The target is an ASCH domain-containing protein from Eubacteriales.

Target sequence: MAKYCLARTSDKWFDFIKKNGYMDLANLWKPYPQSFKTISKDGKMFLYSTEKEAFIAVASFNGNTSIKTVDEAWKYYRQRNGQHNINLFIQLINGESKVKNHFNYKDKICCIEIENIKEFKEPYKYYYKNIQMFKSLEGDEYKDLLKVLKEKEAELTASE

Starting minibinder sequence: MEVILQHLDTGKEYIAKQIARKKIDGKWVLIYELLDPKDNDEAVILDEKTGLPFVKEDNYKRVQ

Structure prediction before any mutation:
């Protein structure tokens, strides 16, 4: 399994998590019940804002991933799902799903538990047009990108 | 059950697994997970009867 991945993140989800103090632990969910196998436990996720076309943060995957119904995900994670209440959570899922307005509390999603989310001091612009929510950053083509992202992560750790 | 999906632009074939079946707007759709490459989390949503894309974001068809 890879050690590093790109993870597409909406600004709506990220801004809520940041503003409400959930950067220590959050559910970065997929709107479909696909198993998450992109990185191993303690692997790093570099969060990529679709809206900013940039990497905005880094987090650690703690190895905790599951397929849950929306209702189960809400009961387990509450606001750490990225919204104020279950109805707004369902609306967020529907807004990010390919099939709009067809999710309800019984539908299954993939939950991916990330820890220690740290926002970069400045977004790092990067071209990524793939529709994949997660992309492993393995191979020679990503070595330069990973060097930059690790330096940005190191800046955050040094300033703590 | 595993199936083969073909990319409409490139013709490249991928092994996929059905992960859900739903009725949407009066039509049954099948939702697939691409298994190869294994780090690809792209969900593909096809009309059950035709095996063609249900949404414009998908560029795959089922080829049996």
């Amino acid at each position: 399994m890879a050690k590093y991945c790109l993870a597409r993140t909406s600004d709506k989800w990220f801004d809520f998590i940041k503003k409400n103090g959930y950067m220590d632990l959050a559910n970065l969910w997929k709107p479909y019940p696909q198993s998450f196998k992109t990185i191993s436990k303690d692997g790093k996720m570099f969060l990529y804002s679709t809206e900013k076309e940039a990497f905005i943060a880094v987090a650690s995957f703690n190895g905790n991933t599951s397929i849950k119904t929306v209702d189960e995900a809400w009961k387990y994670y509450r606001q750490r799902n990225g919204q104020h209440n279950i109805n707004l959570f369902i609306q967020l899922i529907n807004g990010e799903s390919k099939v709009k307005n067809h999710f309800n509390y019984k539908d299954k999603i993939c939950c991916i538990e990330i820890e220690n989310i740290k926002e970069f001091k400045e977004p790092y612009k990067y071209y990524y047009k793939n529709i994949q929510m997660f992309k492993s950053l393995e191979g020679d083509e990503y070595k330069d990108l990973l060097k930059v992202l690790k330096e940005k992560e190191a800046e955050l750790t040094a300033s703590e | 059950m595993e199936v083969i999906l073909q990319h409409l632009d490139t013709g490249k074939e991928y092994i996929a697994k059905q992960i859900a079946r739903k009725k949407i707007d009066g039509k049954w759709v099948l939702i697939y997970e691409l298994l190869d490459p294994k780090d690809n989390d792209e969900a593909v949503i096809l009309d059950e009867k035709t095996g063609l894309p249900f949404v414009k974001e998908d560029n795959y068809k089922r080829v049996q």

All structures and outcomes here are computed, not measured, with each effect coming from a comparison of predicted interfaces.

In trial 1, does N40->L, in a loop of the starting binder, hurt or help predicted binding?

Result: It hurts. Binder N40 only grazes target Q132, and with leucine the complex cannot be modelled reliably. So faint a contact does little to explain the loss. The starting design remains the best design so far.

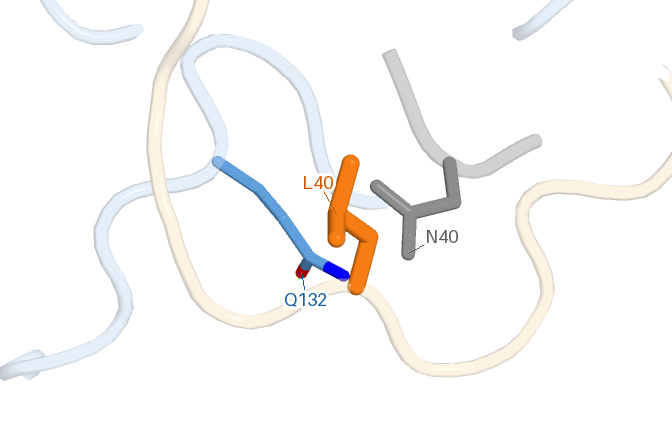
N40->L near target Q132, overlaid on the earlier design's pose, with the old side chain gray, the new one orange and target residues blue. Throughout, dashed lines are the polar contacts of just the one model drawn; the discussion ignores those that don't recur across predictions.

Does trial 2, with the loop mutation A43->N, give a better, worse or equivalent binder in the prediction?

Result: A worse binder, so A43 stays. This alanine rests against target Y32 while its backbone hydrogen bonds to target K98. The variant's placement is uncertain, but a larger side chain may be hard to fit where the main chain comes so close.

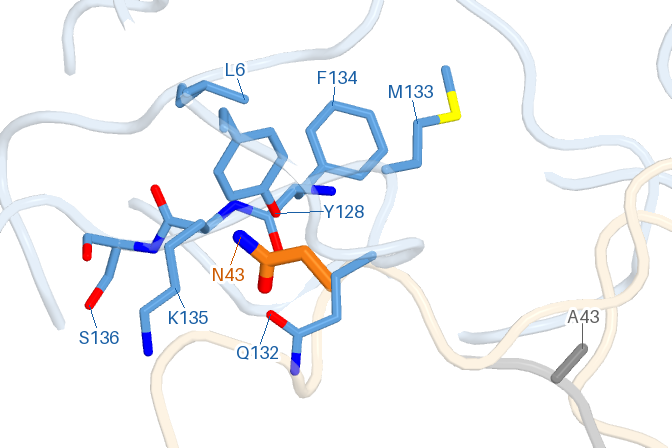
A43->N overlaid on the earlier pose, with target Q132, M133, F134, K135 and S136 among the residues drawn.

With the loop mutations V55->T and E57->I of trial 3, would the binder be expected to hold the target more firmly?

Result: No, about as firmly as before, and neither is kept. Both original residues lie against target K98. One mutation adds polarity and the other removes a charge, but their separate effects are unknown, and the variant has no dependable pose from which to read new contacts.

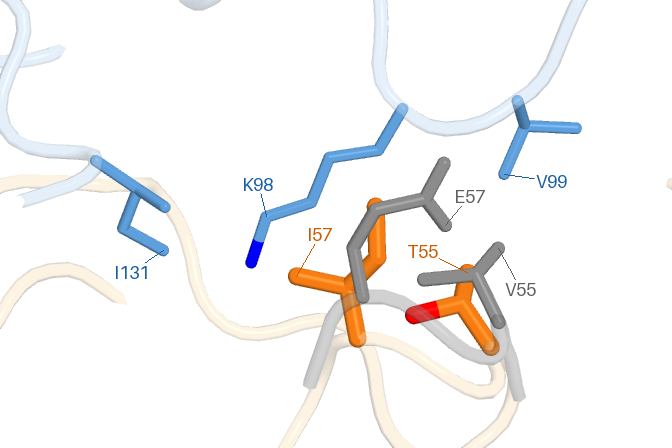
V55->T and E57->I with target K98, V99 and I131.

Is I19->V, on the binder's second strand in trial 4, predicted to mature affinity?

Result: No, predicted affinity erodes, and I19 is retained. The isoleucine sits against target P33 and Q34. Valine is one carbon shorter and may not reach them as well, though the modelled complex is too uncertain to show this.

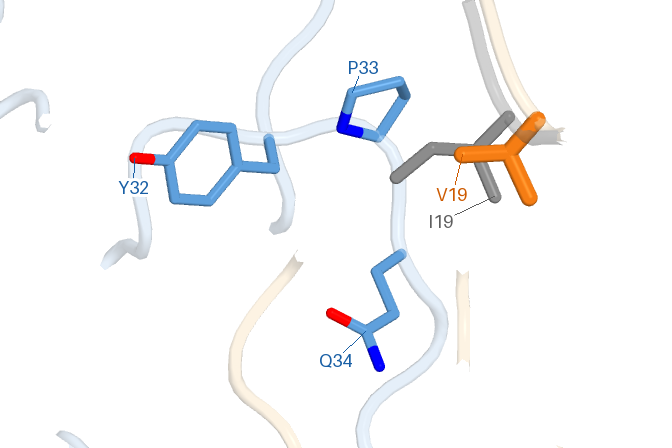
I19->V with target Y32, P33 and Q34.

Can the loop mutation D41->I in trial 5 be regarded as beneficial for predicted engagement of the target?

Result: Yes, it is beneficial, and the variant becomes the best design so far. Binder D41 forms a salt bridge with target K30, lies against target M133 and F134, and hydrogen bonds to their backbones. Isoleucine gives these up, keeping just the backbone hydrogen bond to target Q34. Binder I31 also loses contact with target Y32, and binder E42 with target I131.

Next door, however, binder N40 now meets target F36 and hydrogen bonds to the backbones of target S35 and K37. The gain may therefore come from the loop settling differently once the aspartate is gone.

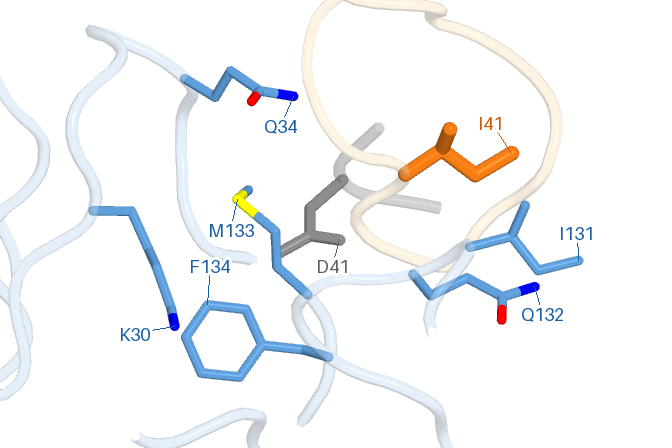
D41->I with target K30, Q34, I131, Q132, M133 and F134.

In trial 6, do I24->S on the second strand and A43->W in the loop help or harm predicted binding?

Result: They harm it greatly, and both are discarded. Binder I24 lies against target V99 and H102. Binder A43 now touches target Y32 and Q34, with backbone hydrogen bonds to target Q34 and K98. No reliable pose emerges for the variant. Serine could remove hydrophobic contact and tryptophan could crowd a close fit, but the blame cannot be divided.

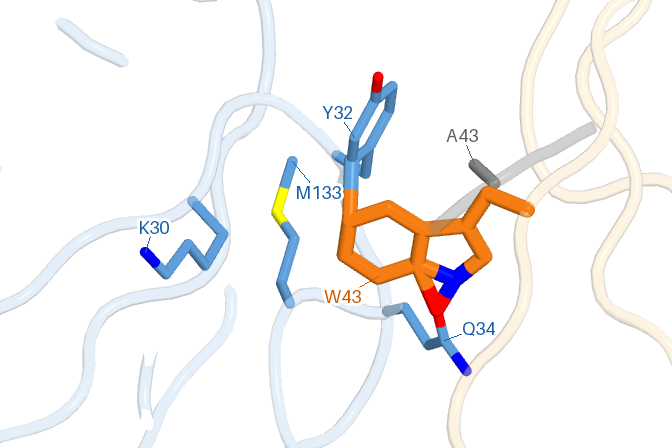
A43->W with target K30, Y32, Q34 and M133.

Does E33->R, on the binder's third strand in trial 7, hurt or help binding as modelled?

Result: It hurts badly, so E33 stays. The glutamate touches target Q34, hydrogen bonds to the backbone of target S35 and forms a salt bridge with target K37. Arginine's position cannot be trusted in the model, but reversing the charge beside that lysine probably turns attraction into repulsion.

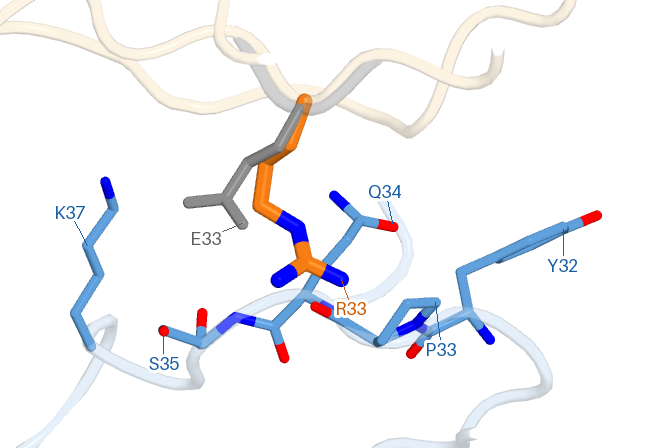
E33->R overlaid on the earlier pose, with target Y32, P33, Q34, S35 and K37.

How does trial 8's L34->Y, also on the third strand, rate in the prediction: better, worse or equivalent?

Result: Worse, and it is dropped. Binder L34 only brushes target K37, and the tyrosine variant has no well-determined placement. The contacts leave this loss unexplained.

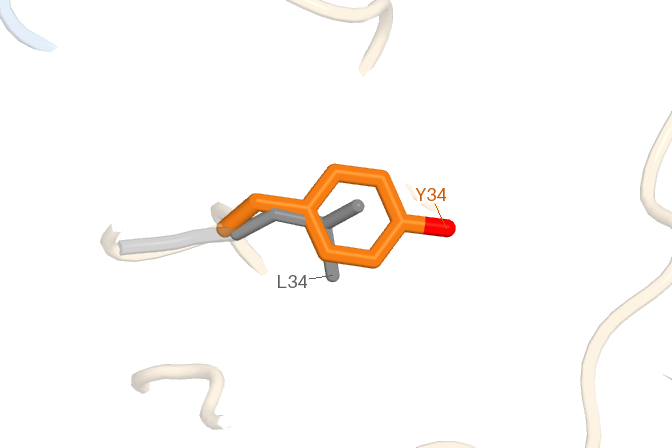
L34->Y, with no target residue close enough to be drawn.

Given I24->K in trial 9, would the binder be predicted to grip the target more firmly?

Result: No, far less firmly, and I24 is kept. Its branched hydrocarbon side chain fits against target V99 and H102, whereas lysine brings a flexible chain and a charge. Although the new complex is uncertain, the result suggests that this patch prefers a nonpolar partner.

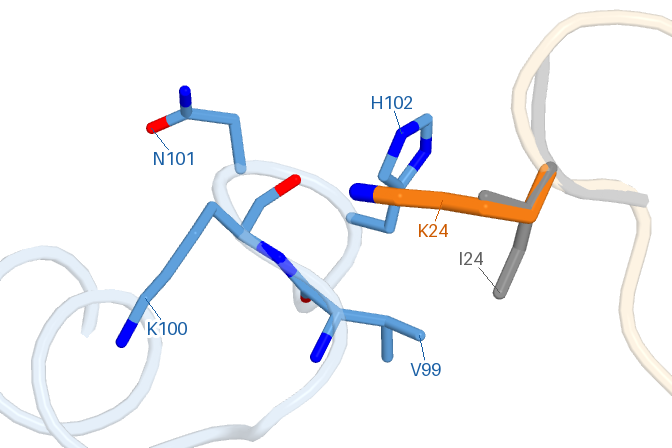
I24->K overlaid on the earlier pose, with target V99, K100, N101 and H102.

Trial 10 makes N40->L in the design carrying I41. Is this expected to be an affinity-maturing change?

Result: Yes, predicted affinity matures, giving a new best design so far. Here binder N40 hydrogen bonds to target T38 and the backbones of target S35 and K37, and touches target F36 and F134. Leucine instead nestles against target Q34, M133 and F134, preserving the main-chain hydrogen bonds with the last two.

Elsewhere, binder I31 regains target Y32 and binder D58 settles against target K98. Binder E33 loses its salt bridge to target K37, while binder E42 and I45 leave target Y32 and V99, respectively.

The same mutation lowered predicted binding in trial 1, and the only sequence difference is at binder position 41. D41->I seems to have freed the hydrophobic surface of target M133 and F134 for leucine to use.

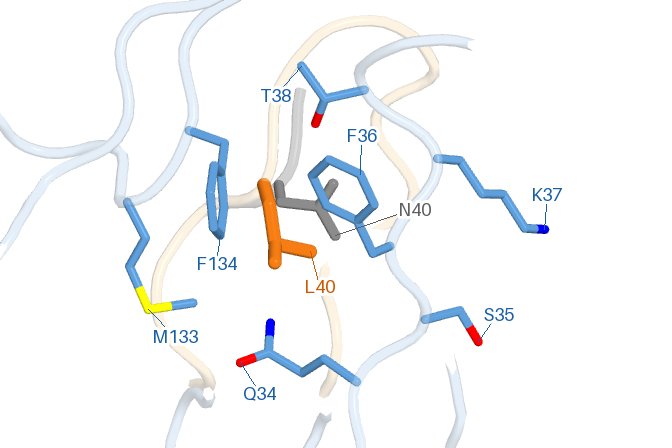
N40->L with target Q34, S35, F36, K37, T38, M133 and F134.

Is trial 11's loop mutation, K38->V, beneficial for engaging the target in the model?

Result: No, it is inconsequential and is not carried forward. Binder K38 leans on target S136, while valine makes a backbone hydrogen bond to target T38. The lysine's length and charge appear dispensable.

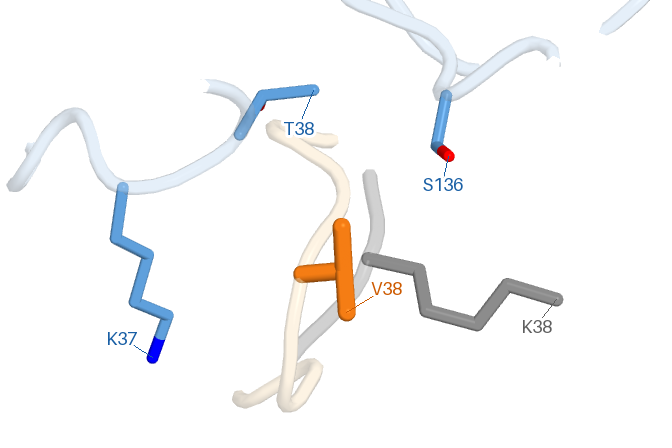
Binder K38->V with target K37, T38 and S136.

Put plainly, does V55->L in trial 12 help or harm computed binding?

Result: It harms it, so V55 remains. Valine touches target K98, and the longer leucine reaches target V99 as well. But binder E33 loses its hydrogen bond to the backbone of target S35, and binder A43 loses both its packing and its backbone hydrogen bond with target Q34. The added bulk may shift the binder, costing more elsewhere than it gains locally.

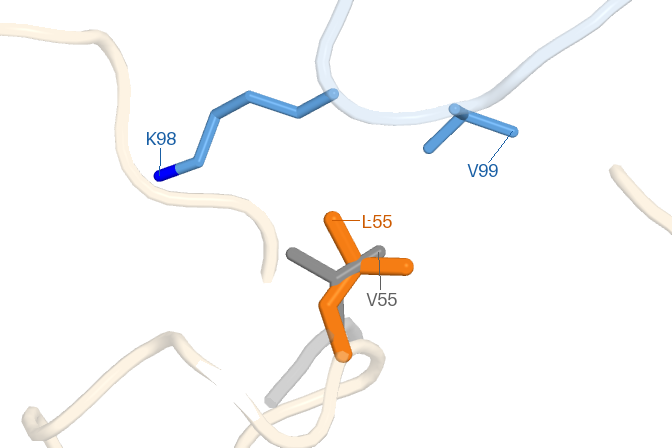
V55->L with target K98 and V99.

Does L40->W in trial 13 hurt or help the predicted interaction?

Result: It hurts, and L40 stays. Tryptophan keeps leucine's contacts with target Q34, M133 and F134, reaches target K30 and hydrogen bonds to the backbone of target S35. Binder E42 gains packing and a hydrogen bond with target Y32 but loses a salt bridge to target R8. Binder I31 parts from target Y32, and binder E33 loses its bond to target S35. The large ring seems to gain its contacts at its neighbours' expense.

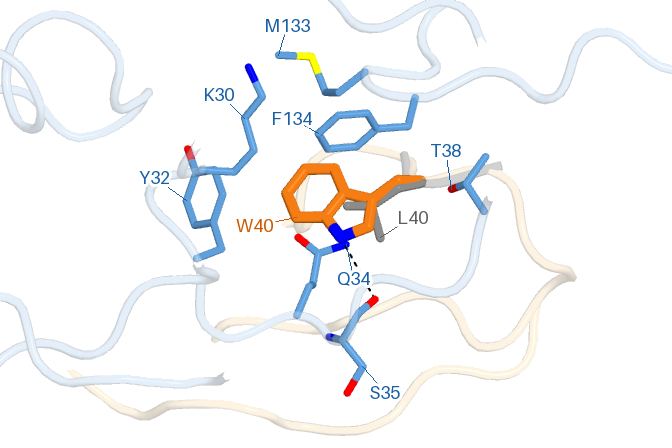
L40->W with target K30, Y32, Q34, S35, T38, M133 and F134.

Trial 14 combines the loop mutations L35->I and P37->D with V63->I on the fifth strand. Is the binder predicted to be better, worse or equivalent?

Result: Better, and all three enter the best design so far. Binder P37 only skims target K37, the other two original residues have no lasting target contact, and neither does any replacement. Binder E42 even loses its salt bridge to target R8. The contacts do not explain the gain, and no single mutation can be credited.

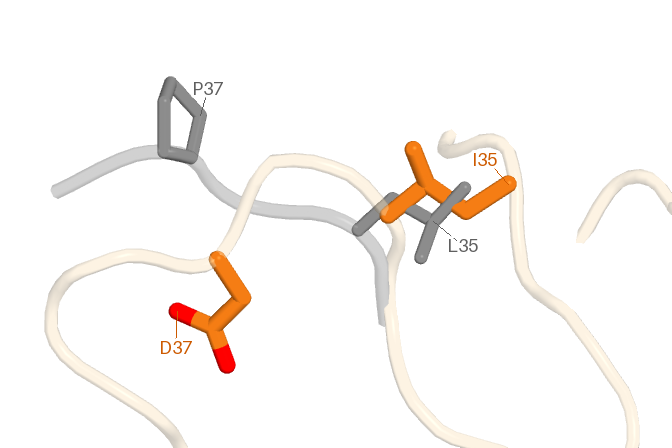
Binder P37->D and L35->I, with the old binder overlaid on the new pose and no target residue near enough to draw.

With trial 15's loop mutations D25->N and K38->N, would the modelled binder hold on more firmly?

Result: Yes, more firmly, and both join the best design so far. Binder position 25 makes no consistent target contact before or after. Binder K38 by now hydrogen bonds through its backbone to target T38, and asparagine preserves that bonding while also resting against target K37. Removing a positive charge beside this lysine may help, but valine brought no gain in trial 11, and the two mutations are not tested separately.

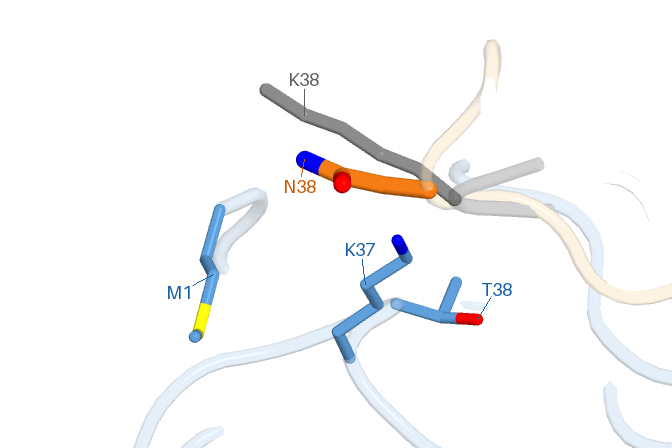
Binder K38->N with target M1, K37 and T38.

Would A43->S in trial 16 count as maturing the predicted affinity?

Result: No, predicted affinity erodes sharply, and A43 is retained. Alanine fits against target Y32 and Q34, its backbone bonded to target Q34 and K98. Serine adds just a hydroxyl, yet the complex can no longer be placed with confidence. Together with the asparagine result, this suggests a snug site with little tolerance for extra size or polarity.

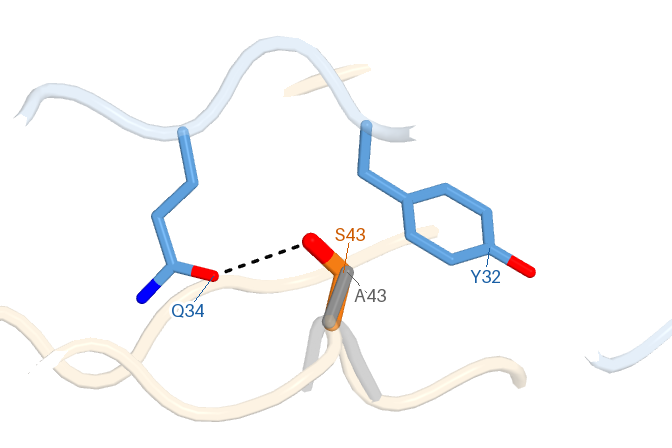
A43->S with target Y32 and Q34.

Can the loop mutation E42->V in trial 17 be considered beneficial for predicted engagement?

Result: No, it is strongly detrimental, so E42 stays. The glutamate lies along target K98 and M133. Valine is shorter, uncharged and branched near the backbone, so it might lose reach, lose attraction to the lysine or strain the loop. Without a trustworthy pose, these remain possibilities.

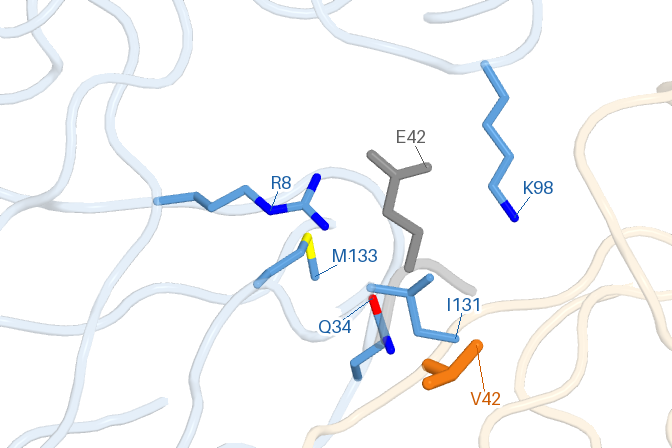
E42->V overlaid on the earlier pose, with target R8, Q34, K98, I131 and M133.

In trial 18, do I19->V and D37->R together help or harm binding in the prediction?

Result: They harm it severely, and neither is adopted. Binder I19 still rests on target P33 and Q34, while binder D37 has only a faint contact with target K37. The variant's pose is unreliable. Valine alone was unfavorable in trial 4, and arginine near a target lysine could add repulsion, but its share is unknown.

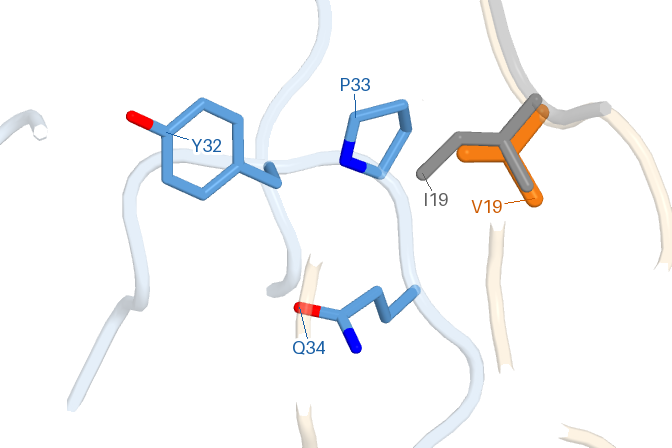
I19->V with target Y32, P33 and Q34.

Do I24->L, E42->A and A43->R, made together in trial 19, hurt or help predicted binding?

Result: They hurt it greatly, and all are left out. They alter the binder's contacts with target V99 and H102 (from I24), K98 and M133 (from E42), and Y32, Q34 and K98 (from A43). No dependable complex results. Arginine in alanine's small space is a plausible cause, but all three positions have proved sensitive.

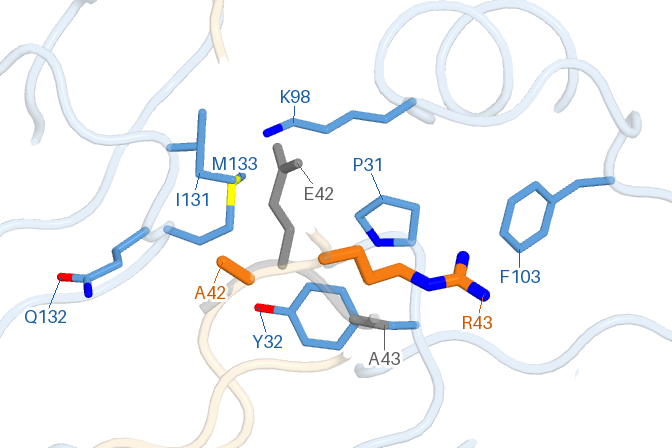
A43->R and E42->A with target P31, Y32, K98, F103, I131, Q132 and M133.

The overall best is the design from trial 15, carrying D25->N, L35->I, P37->D, K38->N, N40->L, D41->I and V63->I. It is predicted to bind far better than the start, with a confidently modelled interface.

Final sequence: MEVILQHLDTGKEYIAKQIARKKINGKWVLIYELIDDNDLIEAVILDEKTGLPFVKEDNYKRIQ

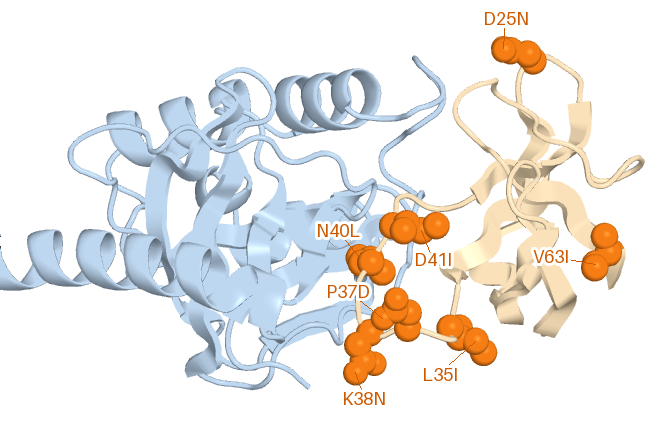
The whole final complex, with the target pale blue, the binder pale orange and the side chains that differ from the start as orange spheres.

What does this target want from a binder?

The predictions favor a binder loop, positions 38 to 43, that lies close enough to bond through its backbone to target Q34, T38, K98, M133 and F134. They favor leucine at 40, against target M133 and F134, provided isoleucine has replaced aspartate at 41. Glutamate suits 42, beside target K98, and alanine suits 43, against target Y32 and Q34.

Around that loop they favor isoleucine at binder position 19 for target P33 and Q34, isoleucine at 24 for target V99 and H102, glutamate at 33 near target S35 and K37, and a compact residue such as valine at 55. The final model also has salt bridges from binder K22, D39 and D58 to target D107, K135 and K98, and packing from binder I31 and I45 on target Y32 and from binder F54 on target V99, none tested by mutation.

The predictions disfavor a positive charge at binder position 24 or 33, valine at 19 or 42, tyrosine at 34, anything larger than alanine at 43, and added bulk such as tryptophan at 40 or leucine at 55, even when it makes new contacts.